The target is small ribosomal subunit protein uS8 from Nanoarchaeum equitans.

Target sequence: MARDIVADFLSHLTNVRRKGEDKTAFFPVSNLIIKLVEIMKREGYIKNYRLVDSSRGKIIEIELSEYFNEANAIKPRFPVEYSELEKYEKRYLPALNFGRLILSTSKGLITNREAKEQKIGGVLIAYVY

Starting minibinder: NPPANPLSMSPAALAADLRRQVEFIEVALPRTAELIRELEAEEAEQGGLDPEAEADLRFARIRYPRNKRLIRGLRRKAARLEQ

Folding the sequences together gives this model.
Amino acid sequence: MARDIVADFLSHLTNVRRKGEDKTAFFPVSNLIIKLVEIMKREGYIKNYRLVDSSRGKIIEIELSEYFNEANAIKPRFPVEYSELEKYEKRYLPALNFGRLILSTSKGLITNREAKEQKIGGVLIAYVY
Amino acid sequence: NPPANPLSMSPAALAADLRRQVEFIEVALPRTAELIRELEAEEAEQGGLDPEAEADLRFARIRYPRNKRLIRGLRRKAARLEQ
């Protein structure tokens, strides 16, 4: 059984928010985790992050914004066409135009809005709201 | 949706923005409840639903209580910021 550290990470952030806290640290860190954090920061769900070296490896420290409520991985991963995105927005997000889906594409990680604007599909990775 | 520059917002401005999000999500609740009722009625009339409609019902049943929990959380955050 393979460990899914991306799913664990997003679940961890959600648990931190549910406790009413804004700051946390997580280990281990992957490149995909860093890319997700960058997009969540750009979109206003994460205020700040930093990578800290430790004897065990890199640790990511995160400050959540007041707008962060929940994030989770979408499993299993599967490719979607940009024209199918409304179906998955309806499934995973609380309301129309509330929150974000995050897709992995040939252009890197992008949001559902960006995917529709650019008319490209990708692999659904996660949602945040 | 998060604003472009939340670091410049006062606690009162943040709280007001969170309360606008509550209002936005609250508009969706009756629509979700109606969808559930419509699909349940179709299921009863037809003796089943096609696979896409079955998925719609399943996710609507997840979404409704999730949205109520989200509203409660947003209200609590706004109230804390208003103190």

All structures here are predicted, and every change in binding is a computational model's assessment of them, not a measurement.

Problem 1. With the starting binder as the reference, what does Leu35Glu/Phe59Ala/Lys77Arg do?

Solution. The modelled interaction gets stronger, and this variant becomes the reference. In helix 1, Leu35 has no lasting partner, whereas Glu35 forms a salt bridge with target Lys90. In helix 2, the small Ala59 keeps phenylalanine's contact with target Arg91 but loses target Tyr92. Arg77 retains hydrogen bonds to the target's Asn69 and Glu66 backbone, drops the one to its Phe68 backbone, and now lies against its Glu66 and like-charged Arg17. The new charge pair and added packing may both help, but no edit is tested alone.

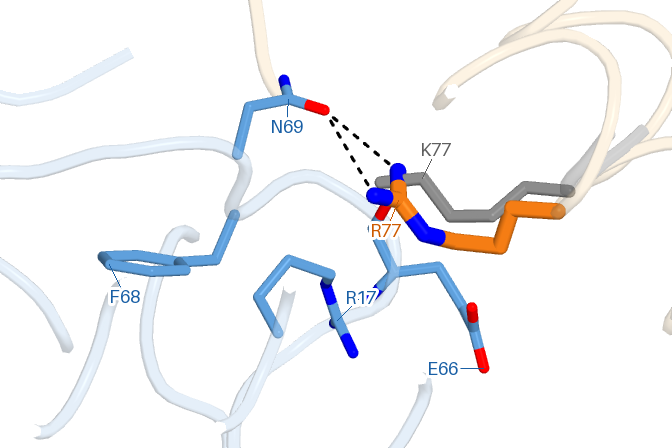
Lys77Arg, with the old side chain in gray, the new one in orange, and target Arg17, Glu66, Phe68 and Asn69 in blue. Each close-up shows one of several predicted models, with close polar atoms joined by dashes; the text counts only contacts that most of the models share.

Problem 2. How does Asn1His/Leu14Asn compare with the reference?

Solution. It scores about level, so the reference stays. In the binder's opening loop, Asn1 hydrogen-bonds to target Arg100 and the backbone of target Asn97 and Gly99. His1 keeps only the Asn97 bond and leans on target Phe98. In helix 1, Asn14 replaces leucine's packing against target Tyr67 with a hydrogen bond. These exchanges may roughly cancel.

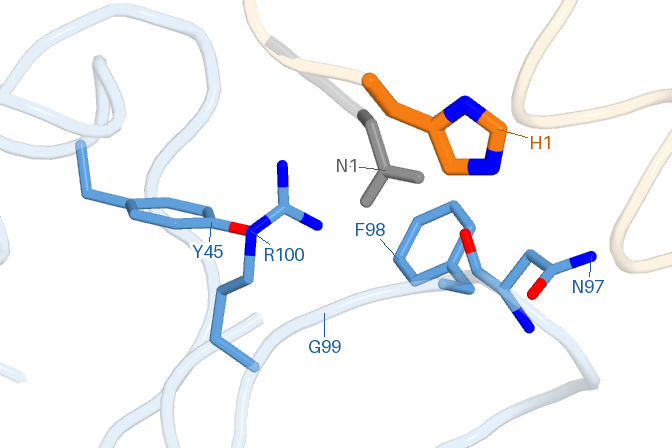
Asn1His beside target Asn97, Phe98, Gly99 and Arg100.

Problem 3. What follows from Asn1Ser/Pro2His/Ala28Met?

Solution. The predicted effect is neutral, and the edits are dropped. Ser1 still bonds to target Arg100. His2 leaves proline's site on target Glu43, Gly44, Tyr45 and Tyr67 for target Asn97 and Phe98. Binder Pro3 takes over much of the vacated surface, suggesting that the loop can compensate by shifting. Met28, like alanine, only grazes target Ala95.

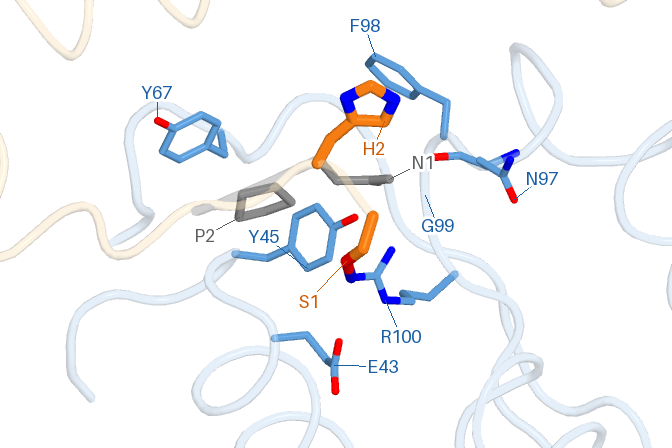
Asn1Ser/Pro2His with target Glu43, Tyr45, Tyr67, Asn97, Phe98 and Arg100.

Problem 4. What does Leu14Arg do on its own?

Solution. The modelled interaction hardly changes, and Leu14 stays. Arginine trades leucine's packing against target Tyr67 for a salt bridge with target Glu66, while binder Asp17 also loses its hold on that tyrosine. The charge pair seems only to repay what is lost around the ring.

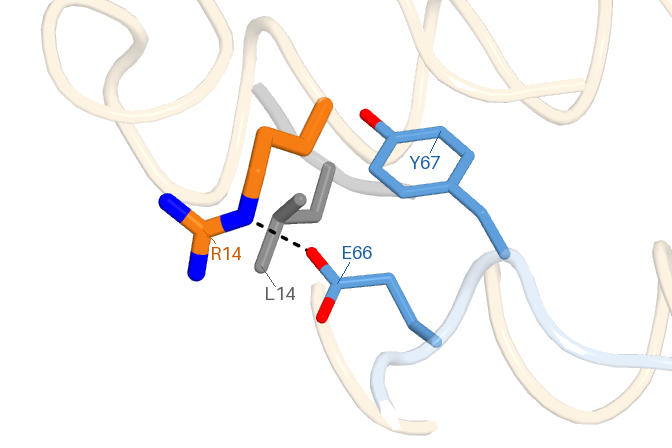
Leu14Arg next to target Glu66 and Tyr67.

Problem 5. Where does Asn1Trp/Arg66Met score?

Solution. It scores alongside the reference, which is kept. Trp1 exchanges asparagine's bonds to the target backbone for packing against target Tyr67 and Phe98. In helix 2, Arg66 hydrogen-bonds to the target's Tyr129 and Tyr92 backbone. Methionine cannot donate such bonds and simply rests on target Pro94 and Tyr129. That packing, or new salt bridges such as binder Asp56 with target Lys90, may offset the loss.

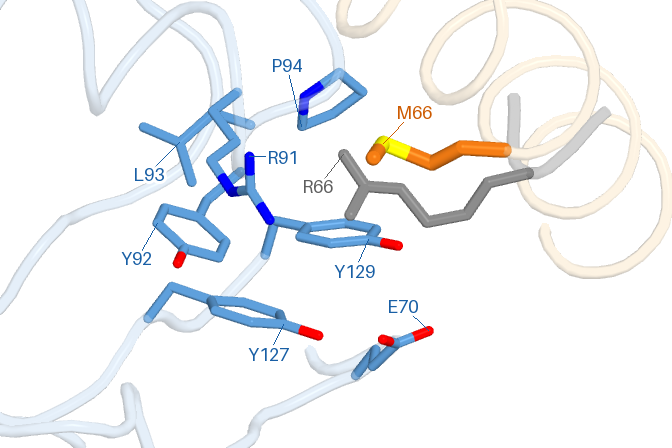
Arg66Met among target Tyr92, Pro94, Tyr127 and Tyr129.

Problem 6. What is the predicted effect of Asn1Thr/Phe24Trp/Ala55Tyr?

Solution. It is about neutral, so nothing carries forward. Thr1 holds only the backbone of target Asn97. In helix 1, Trp24 stays on target Phe98 but swaps contact with target Ala95 for a hydrogen bond to the backbone of target Leu96. In helix 2, Tyr55 lies against and bonds to target Arg91, which alanine scarcely reaches. Losses at position 1 and elsewhere may balance these additions.

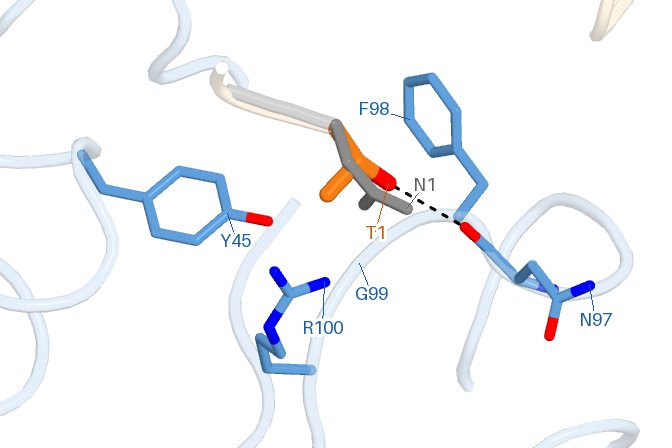
Asn1Thr near target Asn97, Gly99 and Arg100.

Problem 7. How does the single edit Asp56Gln fare?

Solution. The predicted effect is probably negative, and Asp56 is retained. This helix 2 aspartate forms a salt bridge with target Arg91, whereas neutral glutamine merely brushes target Lys90. Removing a negative charge beside these basic residues is the likely cost.

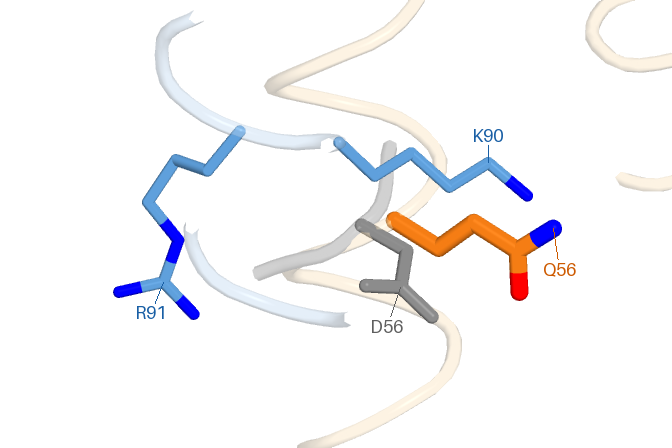
Asp56Gln facing target Lys90 and Arg91.

Problem 8. What happens with Leu14Met/Arg76Trp?

Solution. The modelled interaction is about as strong as before, and the reference stands. Met14 preserves leucine's contact with target Tyr67 and extends to target Glu66. In helix 2, Trp76 settles against target Gly20, where arginine has no regular partner. The contacts do not explain why the extra packing brings no gain.

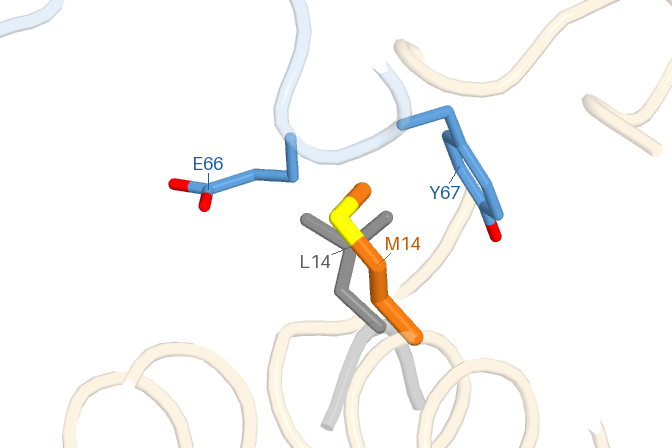
Leu14Met alongside target Glu66 and Tyr67.

Problem 9. How does the design respond to Ile25Glu?

Solution. It scores much the same, and Ile25 remains. Isoleucine in helix 1 sits against target Phe98, while glutamate only skims that ring and target Ala95. Binder Gln21 and Phe24 lose the ring too, but binder Asn1 picks it up, and binder Arg69 pairs with target Glu70. These gains may mask the cost of placing a charge beside a nonpolar patch.

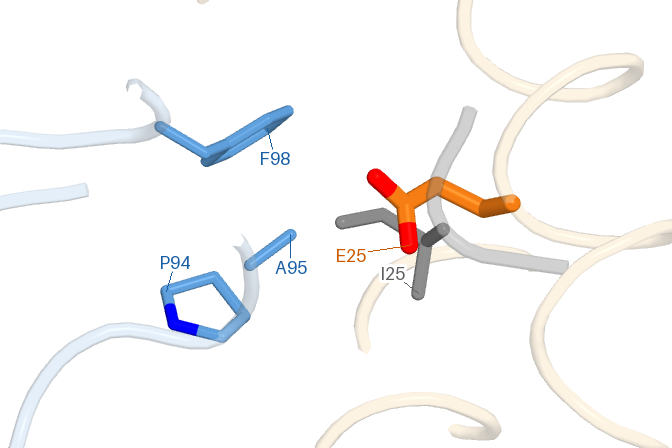
Ile25Glu with target Pro94, Ala95 and Phe98.

Problem 10. What does Arg66Met/Arg80Tyr do to the modelled interaction?

Solution. It stays essentially unchanged, as does the reference. Met66 again gives up arginine's hydrogen bonds and lies on target Pro94 and Tyr129, and binder Asp56 again gains a possibly compensating salt bridge with target Lys90. Near the end of helix 2, Arg80 hardly reaches target Gly20 and tyrosine finds no stable contact, so little seems at stake there.

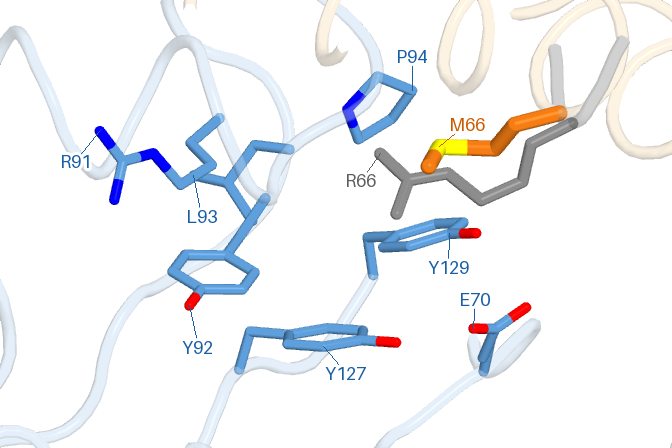
Arg66Met beside target Glu70, Tyr92, Pro94 and Tyr129.

Problem 11. How does Pro3Tyr/Ile25Tyr compare?

Solution. It scores far below the reference and is set aside. Pro3 rests on target Tyr67, whereas Tyr3 lies against target Tyr45 and the target stretch from Asn97 to Arg100, bonding to the backbone there. Binder Asn1 loses its hydrogen bonds to that same stretch. Tyr25 keeps target Phe98 and adds target Ala95. Bulky rings converging on Phe98 may disturb the fit of the binder's loop, though neither edit can be blamed alone.

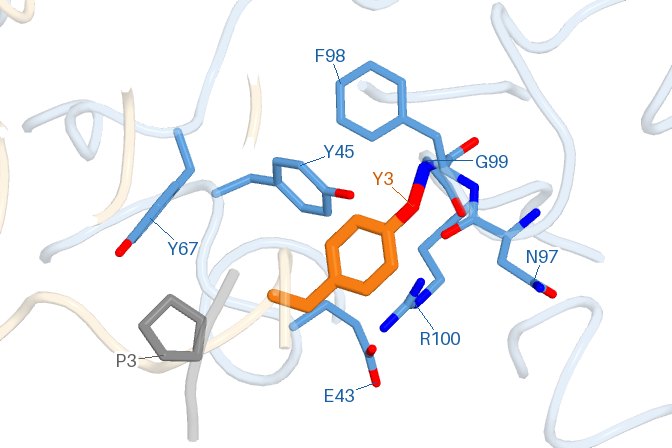
Pro3Tyr amid target Tyr45, Tyr67, Asn97, Phe98, Gly99 and Arg100.

Problem 12. What results from Arg63Leu?

Solution. The predicted effect is positive, making this the new reference. In helix 2, Arg63 bonds to the backbone of target Lys90 and touches target Pro94. Leucine makes only glancing contact with target Lys90, Tyr92 and Leu93, yet binder Ala28 now meets target Ala95 and binder Arg66 meets target Tyr127. Removing a long, positive side chain near a basic patch plausibly eases repulsion and lets neighbours settle closer.

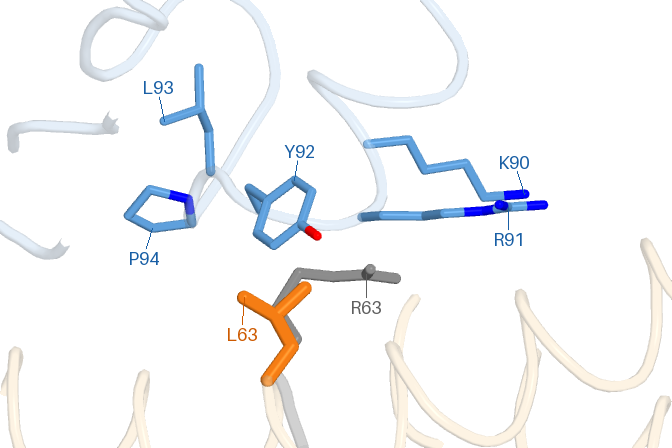
Arg63Leu near target Lys90, Tyr92, Leu93 and Pro94.

Problem 13. Where does Arg20Ala/Gln21His/Leu63Arg stand?

Solution. The modelled interaction gets weaker, so the reference holds. In helix 1, neither Arg20 nor Ala20 engages the target steadily, and His21 touches target Tyr67 and Phe98 just as glutamine does. Arg63 recovers its former contacts, while binder Phe24 and Ala28 lose target Ala95. The returning arginine is the likeliest cause, since the opposite edit helps on its own.

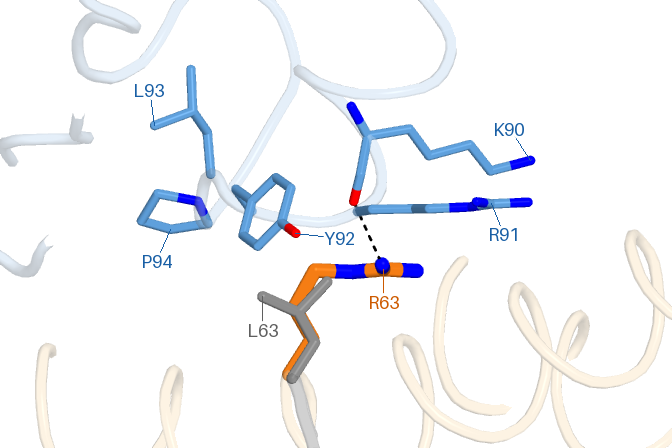
Leu63Arg with target Lys90, Arg91 and Pro94.

Problem 14. What is the outcome of Asp56Gln/Arg69Trp/Leu70His?

Solution. The predicted effect is strongly negative, and none of these helix 2 edits is kept. Gln56 forfeits the salt bridge with target Arg91. Trp69 replaces a like-charge approach to target Arg18 with packing. His70 keeps leucine's contacts with target Asn69 and Tyr129 and bonds to target Glu70, but leaves target Pro94. Asp56Gln probably contributes, given its result alone, and a polar ring in leucine's largely nonpolar site may add to the cost, but the shares are unknown.

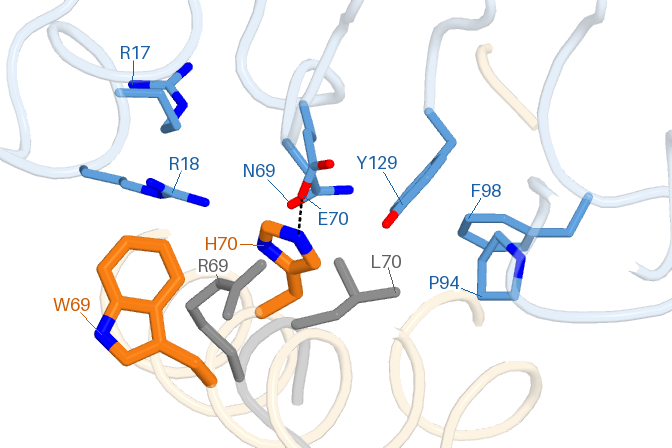
Arg69Trp/Leu70His among target Arg18, Asn69, Glu70, Pro94 and Tyr129.

Problem 15. How does Arg66Ile score?

Solution. It scores slightly below the reference, which keeps Arg66. Arginine now hydrogen-bonds to the target's Tyr127, Tyr129 and Tyr92 backbone, while the shorter, nonpolar isoleucine retains only packing against Tyr129. New contacts, including binder Asp56 with target Lys90 and binder Leu63 with target Leu93, may soften the loss.

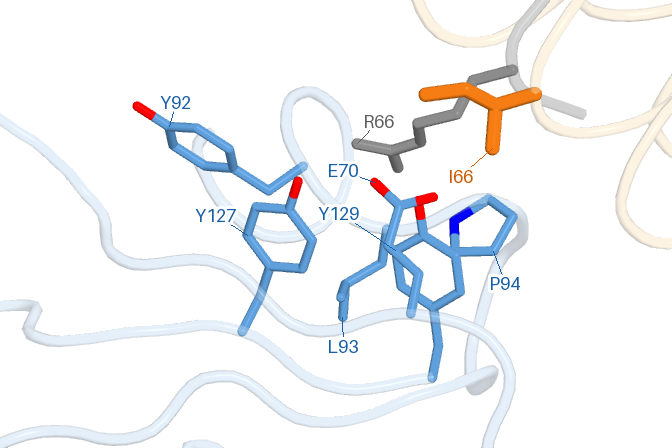
Arg66Ile facing target Tyr92, Tyr127 and Tyr129.

Problem 16. What does Gln21His do by itself?

Solution. The predicted effect is negligible, and the reference is unchanged. Either side chain fits against target Tyr67 and Phe98, so this aromatic site appears to accept a flat amide or a small ring equally. The result also supports reading Leu63Arg as the costly edit in variant 13.

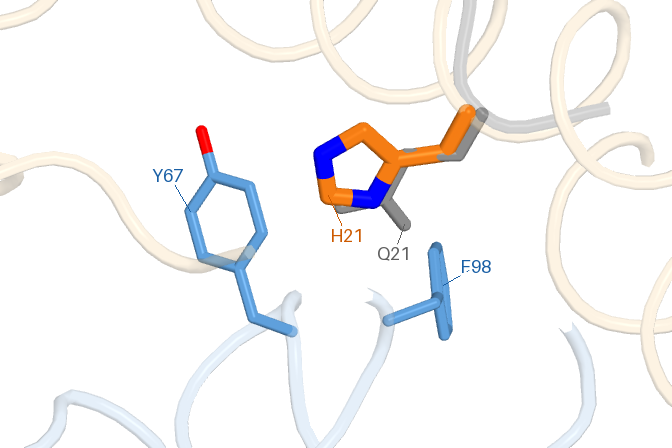
Gln21His beside target Tyr67 and Phe98.

Problem 17. What comes of Glu52Asp?

Solution. The variant scores on a par with the reference and is not adopted. Although shorter, aspartate at this helix 2 position preserves the salt bridges with target Lys87 and Arg91 and the backbone hydrogen bond to the latter. Charge seems to matter more than reach, perhaps because these partners are long and flexible.

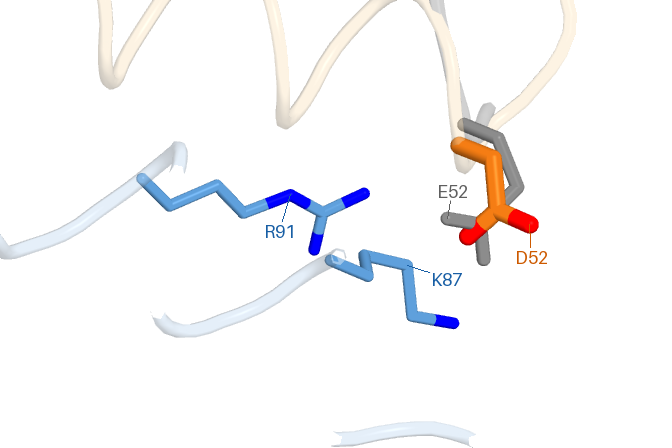
Glu52Asp with target Lys87 and Arg91.

Problem 18. How does Gln21His/Phe24Ile fare?

Solution. The modelled interaction gets slightly stronger, and both edits enter the reference. His21 keeps glutamine's contacts with target Tyr67 and Phe98. Phe24 covers target Ala95, Leu96 and Phe98, whereas Ile24 only brushes that patch, and binder Ile25 now reaches target Pro94. Because Gln21His alone is neutral, the gain appears to come from Phe24Ile or the pairing, perhaps because a smaller side chain lets helix 1 sit closer.

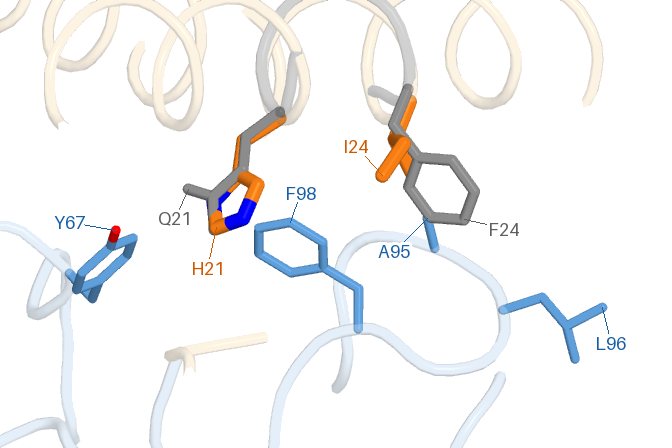
Gln21His/Phe24Ile near target Tyr67, Ala95, Leu96 and Phe98.

Problem 19. What does Arg66Met do to the current reference?

Solution. The modelled interaction gets far weaker, and Arg66 stays. Methionine loses the hydrogen bonds to target Tyr92, Tyr127 and Tyr129, keeping only packing against the last. In variants 5 and 10, which carry Arg63 and other edits, Met66 also reaches target Pro94, and here it does not. The design may have come to depend more on Arg66, although the contacts do not explain why this loss so exceeds that of Arg66Ile.

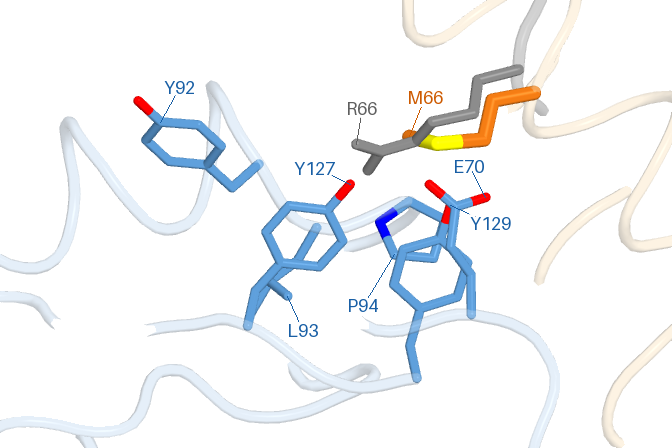
Arg66Met next to target Tyr92, Pro94, Tyr127 and Tyr129.

The best design overall is variant 18, which carries Gln21His/Phe24Ile/Leu35Glu/Phe59Ala/Arg63Leu/Lys77Arg. It scores far above the start, and its interface is predicted with confidence.

Final sequence: NPPANPLSMSPAALAADLRRHVEIIEVALPRTAEEIRELEAEEAEQGGLDPEAEADLRAARILYPRNKRLIRGLRRRAARLEQ

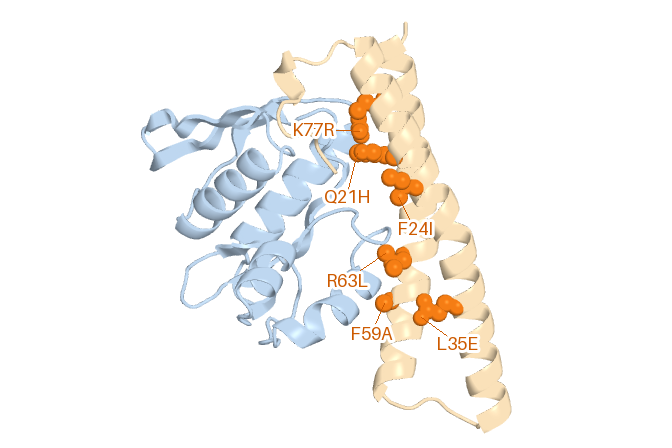
The whole final complex, with the target in pale blue, the binder in pale orange, and side chains that differ from the start as orange spheres.

The predictions favor a binder that meets the target's basic Lys87, Lys90 and Arg91 with acidic side chains at positions 35, 52 and 56, with either acid serving at 52. Nearby, at binder position 63, they prefer leucine to arginine. With that leucine in place, they favor arginine at 66, which can both hydrogen-bond and pack among the target's tyrosines. The best design also has Asn67 and Leu70 on target Pro94, and Arg77 against target Glu66 and Asn69, though none of these is tested alone.

Around target Tyr67, Ala95 and Phe98, the favored arrangement is packing by modestly sized side chains, including binder Pro2, Pro3, Leu14, Leu18, His21, Ile25 and Ala28. Isoleucine is slightly preferred to phenylalanine at 24 when paired with His21, and binder positions 1 and 14 accept varied chemistry. The predictions argue against a nonpolar residue at 66 once Leu63 is present, against tyrosines at 3 and 25 together, against the combination Asp56Gln/Arg69Trp/Leu70His, and probably against removing the charge at 56 even on its own.